Mutating a minibinder against a Microbacterium PKD domain-containing protein

The target was a PKD domain-containing protein from Microbacterium.

Target sequence: MDVSGSASTRGHDKSKNRPSRDGGGGRDSSATIGYAPPPPSPFENCLVDWDSYRGCWQNSVPGEDADPEDGAESPGLPPITITDLASFSPAKGTILGEPDNLGVAGLPTNFVTEAAQHVRSGELFGFPIEVRFTPVSYTFHYGDGASETTSSPGTSWESLAQAQFTPTDTSHTYSERGTYDANVTIAYTAEIDLGVGWFPIDGQLDIPGPTQQIRIFEAHTALVARTCIEQPSAPGC

Starting binder: MLLERKTISEDEMIAEGLVTFFSPSGEKYTKIKYDEDGKPYLLIATRLKDKPGKWELEKWELKGENDN

In silico complex, binder last:
Amino acid sequence: MDVSGSASTRGHDKSKNRPSRDGGGGRDSSATIGYAPPPPSPFENCLVDWDSYRGCWQNSVPGEDADPEDGAESPGLPPITITDLASFSPAKGTILGEPDNLGVAGLPTNFVTEAAQHVRSGELFGFPIEVRFTPVSYTFHYGDGASETTSSPGTSWESLAQAQFTPTDTSHTYSERGTYDANVTIAYTAEIDLGVGWFPIDGQLDIPGPTQQIRIFEAHTALVARTCIEQPSAPGC
Amino acid sequence: MLLERKTISEDEMIAEGLVTFFSPSGEKYTKIKYDEDGKPYLLIATRLKDKPGKWELEKWELKGENDN
């Protein structure tokens, strides 16, 4: 599920950054005072393979007009690491425990989340950049101390053509009734685009999702073979 | 606690929301529902091998965290 709306911002001189880079940001007004078109990407002439692209990034001068003859060279930009990309806010997974975040002790609860590749725009070290996040693994935290890491975001019982309360690759069975706070952490790989194509950044970024309360009930089988219909005077009838 | 046990048809299972369609290997279907007072109960439908198209429905009382 795609969500657009990365926030915009910008700050300074706009050159801009933001989603606005999709269209070039400040072209509303061509005149004059206080307006200038956004500069070309300083990376337009970088080679297309990653080692050259990384070298181009690290040797780029921040800002538009570093005059090489004046020795006004910046020391280059820092290397881009996966942790630098956390500020681009990859999507958080919302966990759902089927059915309806309810369960029964001793029976499987089927956990699913939605996850999709998506793009975020923003700035890194003052330069506009786009980041494409791809989910690659899911760590389900069930709230009872157990967790499991899977390569699947889970599949509903209905999509599996499978009865409720049966095991799935992402199900969990609670041993006791209670209320549990579950969440899923999505691990993302990332690629960046500085205006010349997508290049992978090594590593993975773990993004924990919000908690979801899972309420687990207990079905007492010790109340033997009699029902309230068979024995209306039984306790609890 | 078991509140009710009866034989039901496959049309009744669909009407109760226990299943959208039947798997040939499906032996048991379950659903948590709430009664008019908001109390949870568990439905369990188990295939009856000797009666094609019929299932045994059990209705169980559920206890939550604060129940004794």

All structures and binding effects here are computed estimates that would need confirming by experiment.

Round 1 changed R to H at position 5, in the binder's first strand. According to the prediction, the binder held the target about as well as before. Neither side chain made a lasting contact, and the starting design stayed.

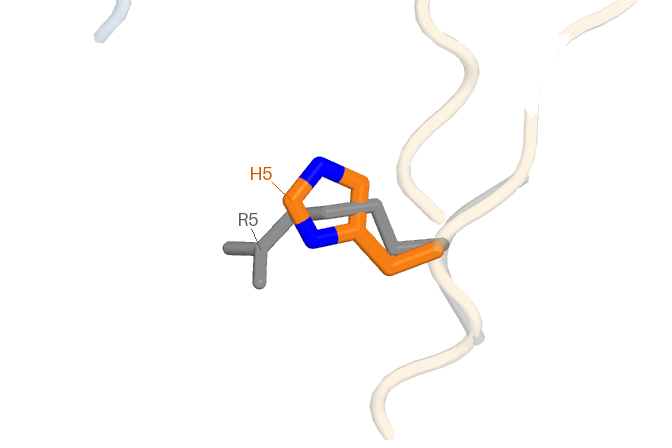
R to H at position 5, with the old side chain gray, the new one orange, and no target residues (otherwise blue) close enough to draw. Dashes in these pictures mark polar contacts in a single prediction; the discussion ignores those that don't recur across predictions.

Round 2 changed T to A at position 30, in the second strand. The modelled complex was more stable, and the mutation was kept. Both residues lay against the target's F165, so perhaps a small nonpolar methyl group suited that ring better than branched, hydroxyl-bearing threonine.

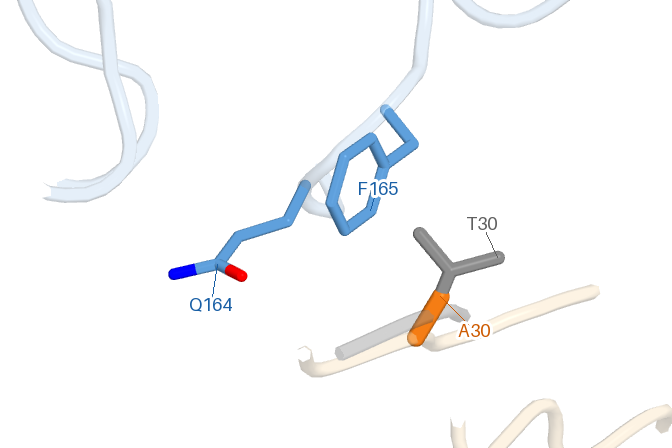
T to A at position 30, beside target Q164 and F165.

Round 3 combined A to T at position 30, I to S at 32 and K to P at 63. Predicted binding was far looser than for the best design so far, and no reliable pose emerged. Besides undoing the previous gain, the set removed isoleucine's hydrophobic packing against target L102, G103, V104 and F165. Proline also lacks an amide hydrogen, which may have broken the backbone hydrogen bond between binder position 63 and target E218. All three were dropped.

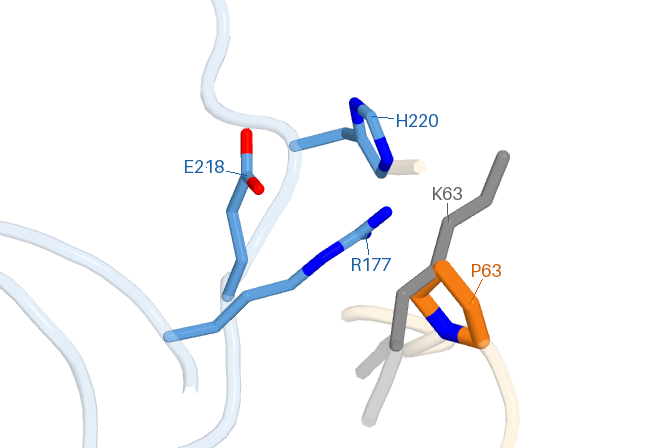
K to P at position 63, overlaid on the earlier pose near target R177, E218 and H220.

Round 4 changed I to M at position 32, in the second strand. On its own, this strongly favored binding in the model, and it was carried forward. Methionine kept the contacts with target L102, G103 and F165, traded V104 for P99, and added a hydrogen bond from its backbone to Q164. Elsewhere, binder Y34 gained a hydrogen bond to target D100, binder L42 reached target F165, and binder E65 bonded to the backbone of target T179. The longer, flexible side chain probably let the whole interface settle.

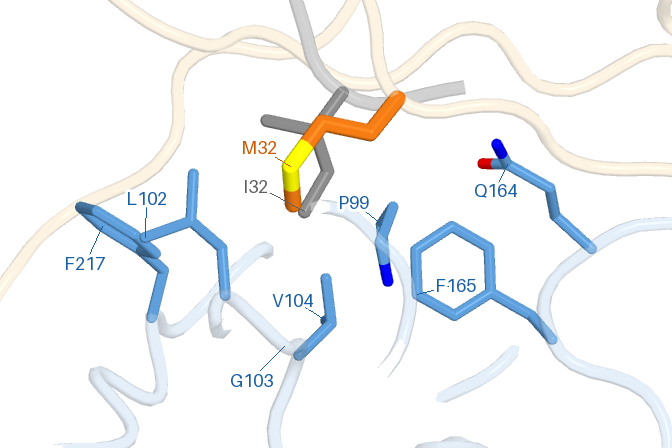
I to M at position 32, among target P99, L102, G103, V104, Q164 and F165.

Round 5 changed D to E at position 11, in the first helix. The binder was expected to bind about as tightly as before, so the mutation was left out. Neither residue engaged the target. Binder F21 and F22 gained contacts along target A161 to A163 while binder W60 lost target H220, with no net benefit.

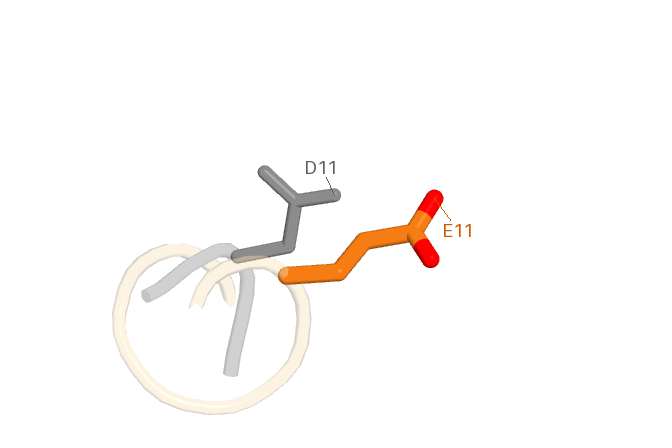
D to E at position 11, with no target residue nearby.

Round 6 combined T to I at position 7, K to E at 28 and E to D at 58. The set was predicted to reduce affinity and was discarded. None of these strand positions had a steady contact before or after, yet the pose shifted. The contacts did not explain the loss.

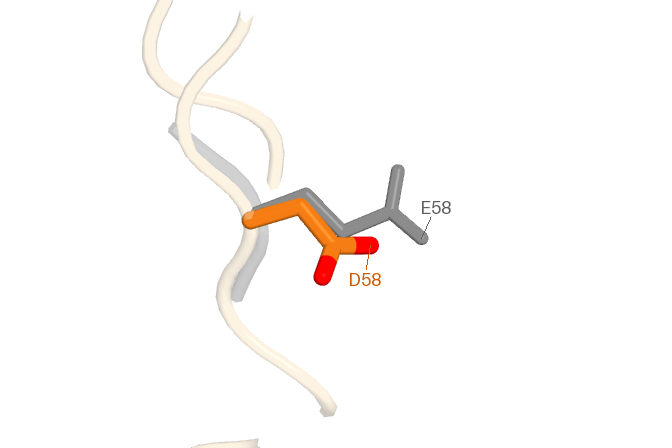
E to D at position 58, with no target residue in range.

Round 7 changed L to N at position 62, in a loop. The prediction made the binder far worse at holding the target, so leucine stayed. It had rested on the target's F217 and A219, whereas the variant could not be placed with confidence. A polar amide was presumably a poor match for that nonpolar patch.

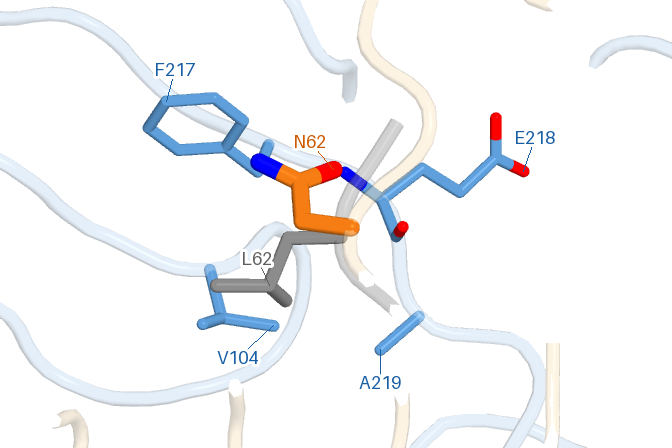
L to N at position 62, overlaid on the earlier pose near target V104, F217, E218 and A219.

Round 8 combined F to E at position 21, Y to W at 34 and E to R at 61. The computed complex was less stable, and none was kept. Position 21 lost target A161, while 61 remained marginal. Tryptophan still touched target L102 but lacked tyrosine's hydrogen bond to D100. The pose shifted, and binder M32 lost target P99 and Q164. The missing hydroxyl was a plausible cause, though it was not tested separately here.

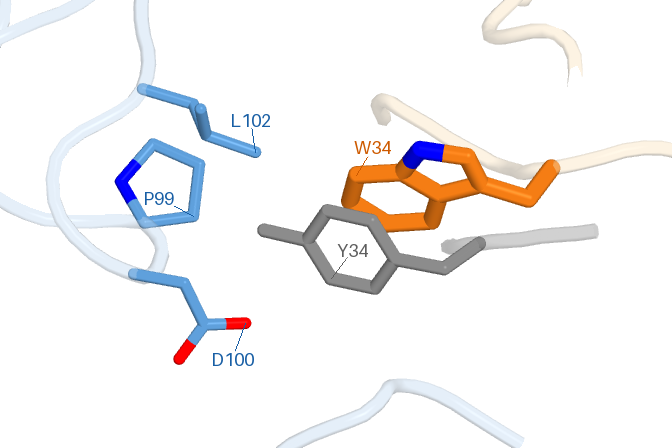
Y to W at position 34, beside target P99, D100 and L102.

Round 9 changed L to I at position 42, in the third strand. The binder was predicted to be looser, and leucine was retained. Both isomers touched target V104 and F165, but the pose moved. Binder K6 gained a salt bridge to target E230, among other new contacts, while binder W60 left target T221. Branching closer to the backbone may have disturbed the fit.

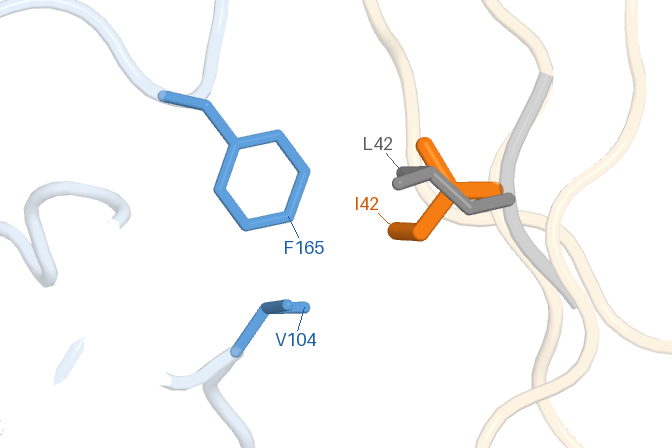
L to I at position 42, against target V104 and F165.

Round 10 combined P to V at position 40, W to T at 60 and D to Y at 67. Together they strongly disfavored binding in the model and were rejected. Position 40 lost target L102 and F217, and position 60 lost H220 and T221. In the shifted pose, the new tyrosine lay on L102 and F217, whereas the aspartate's backbone had bonded to target R177. Binder K63 and G64 also lost their backbone hydrogen bonds, suggesting that the loop had come unseated.

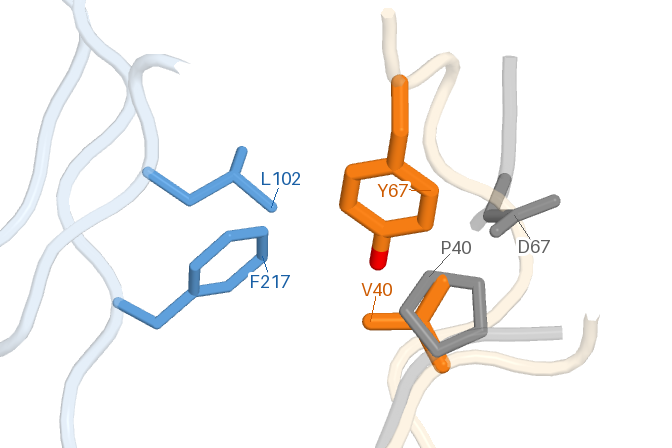
D to Y at position 67 and P to V at 40, with target L102 and F217.

Round 11 changed K to I at position 28, in the second strand. Binding was expected to be about as tight as for the best design so far, which stayed in place. Neither side chain held a target contact, so the added hydrophobic surface apparently went unused.

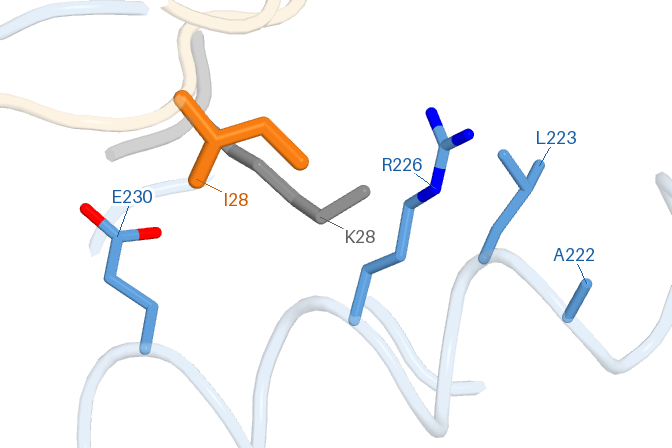
K to I at position 28, near target A222, L223, R226 and E230.

Round 12 changed K to F at position 28. This was predicted to lower affinity and was not kept. The ring reached target R226 and E230, and binder F22 gained backbone hydrogen bonds to target A161 and A163. However, binder W60 lost target T221, and binder E65 lost its bond to the target's T179 backbone. Those losses may have outweighed the gains.

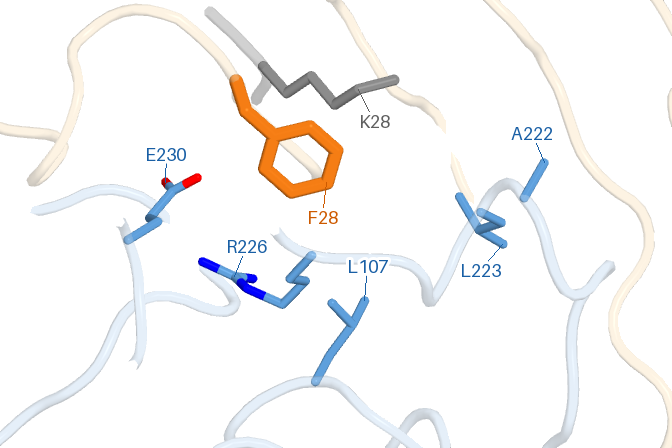
K to F at position 28, near target L107, L223, R226 and E230.

Round 13 changed K to W at position 28. By the prediction, the binder was no better or worse at holding the target, and lysine stayed. Tryptophan met target T166 and A234 to G236 and hydrogen-bonded to the A234 backbone. Binder E65 again lost its bond to the target backbone, but binder W60 kept target T221, which might explain the difference from phenylalanine.

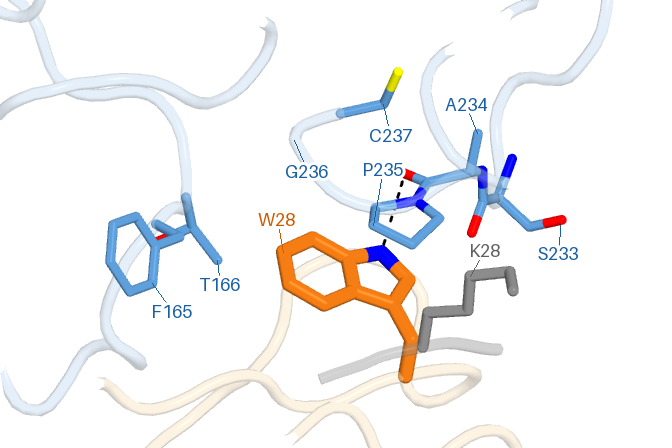
K to W at position 28, beside target T166, A234, P235 and G236.

Round 14 combined F to V at position 21, M to F at 32 and E to T at 65. The modelled complex was far less stable, and the set was dropped. The binder adopted a different pose, in which position 21 lost target A161, position 32 gained D100 but lost G103 and F165, and position 65 lost its hydrogen bonds to T179. A rigid ring at 32 or a shorter reach at 65 could each have contributed.

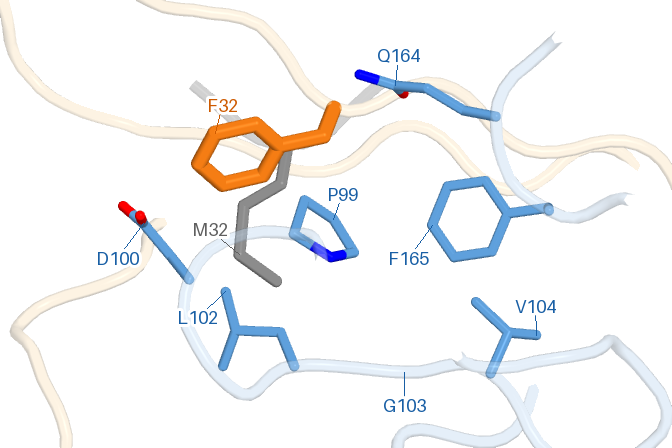
M to F at position 32, among target P99, D100, L102, Q164 and F165.

Round 15 combined D to E at position 11, L to I at 18 and F to N at 21. Predicted binding was tighter, and all three were carried forward. Position 11 stayed off the target, loop position 18 still only grazed target A163, and asparagine merely brushed target A161, where phenylalanine had packed. These contacts did not explain the gain. The mutation at 11 had been neutral alone, which hinted at the other two without singling out either.

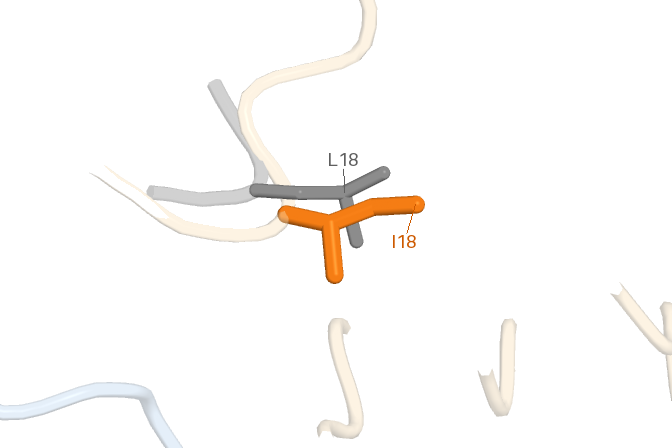
L to I at position 18, with no target residue close enough to show.

Round 16 changed L to I at position 62. Taken alone, it strongly disfavored computed binding and was rejected. The binder sat differently, with isoleucine on target L102 instead of F217 and A219. Since asparagine had also fared badly, this site seemed to need leucine's shape as well as its hydrophobicity.

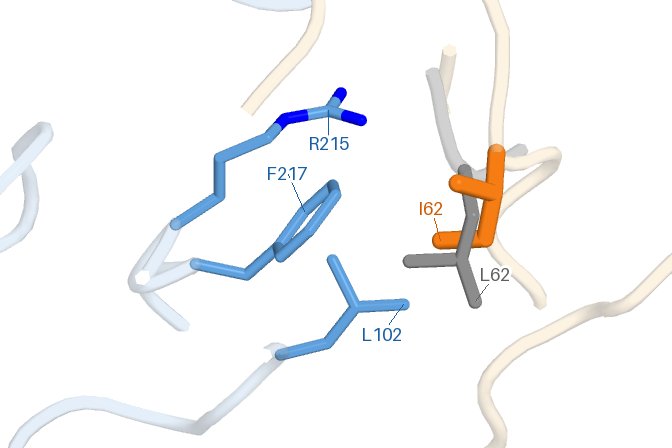
L to I at position 62, with target L102, R215 and F217.

Round 17 changed Y to I at position 34, in the second strand. The binder was expected to bind less tightly, so tyrosine stayed. Isoleucine lost the hydrogen bond to target D100 and only skimmed target L102, which binder P40 also let go of. Binder L62 gained target V104, apparently too little to compensate. Tyrosine probably suited the site by supplying both a ring and a hydroxyl.

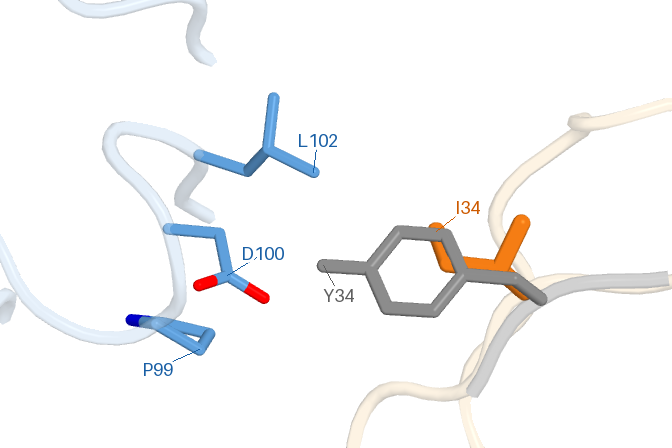
Y to I at position 34, beside target P99, D100 and L102.

Round 18 changed E to D at position 27, in a loop. It was predicted to preserve affinity and was not adopted. The charge was unchanged, and neither residue made a persistent target contact.

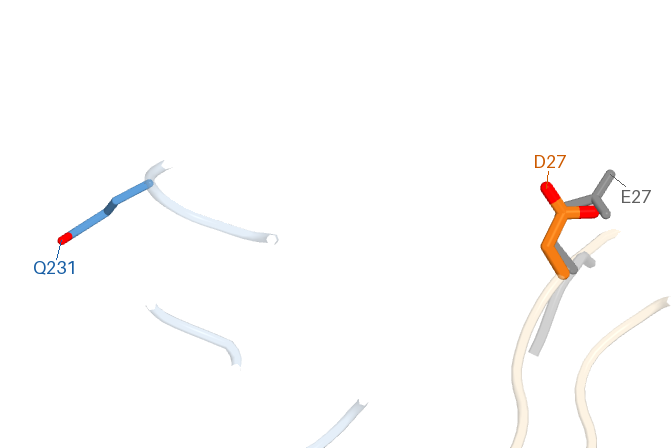
E to D at position 27, near target Q231.

The best design overall came from round 15 and was predicted to bind far better than the start, with a confidently modelled interface. It carried E11, I18, N21, A30 and M32.

Final binder: MLLERKTISEEEMIAEGIVTNFSPSGEKYAKMKYDEDGKPYLLIATRLKDKPGKWELEKWELKGENDN

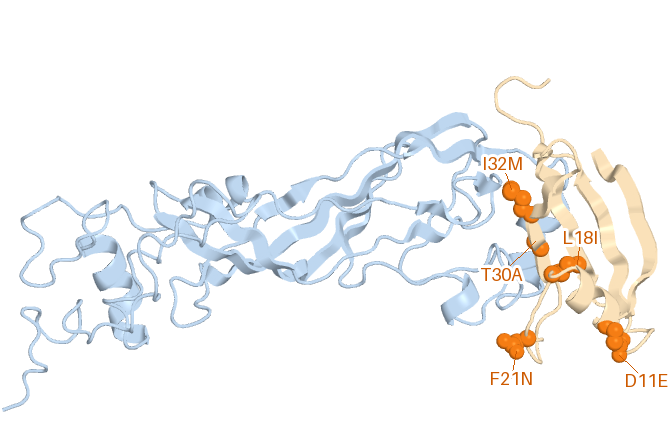
The final complex, with the target pale blue, the binder pale orange and the mutated side chains as orange spheres.

The predictions favored closely fitted nonpolar side chains over the target's P99, L102, V104, F165 and F217. On the binder, that meant small alanine at 30, flexible methionine at 32, leucine at 42 and especially 62, and tyrosine at 34 to bond with target D100. Binder P40 on target L102 and F217, and binder W60 on target H220 and T221, also belonged to the favored interface. So did hydrogen bonds from the backbones of binder K63, G64 and D67 to target E218 and R177, and from binder E65 to target T179, although none of these supporting positions was tested alone.

The predictions argued against swapping either of those leucines for isoleucine, putting polar asparagine at 62, or giving up tyrosine at 34. Extra contacts from large side chains at 28 brought no gain, and every variant that shifted or changed the pose was predicted to bind worse.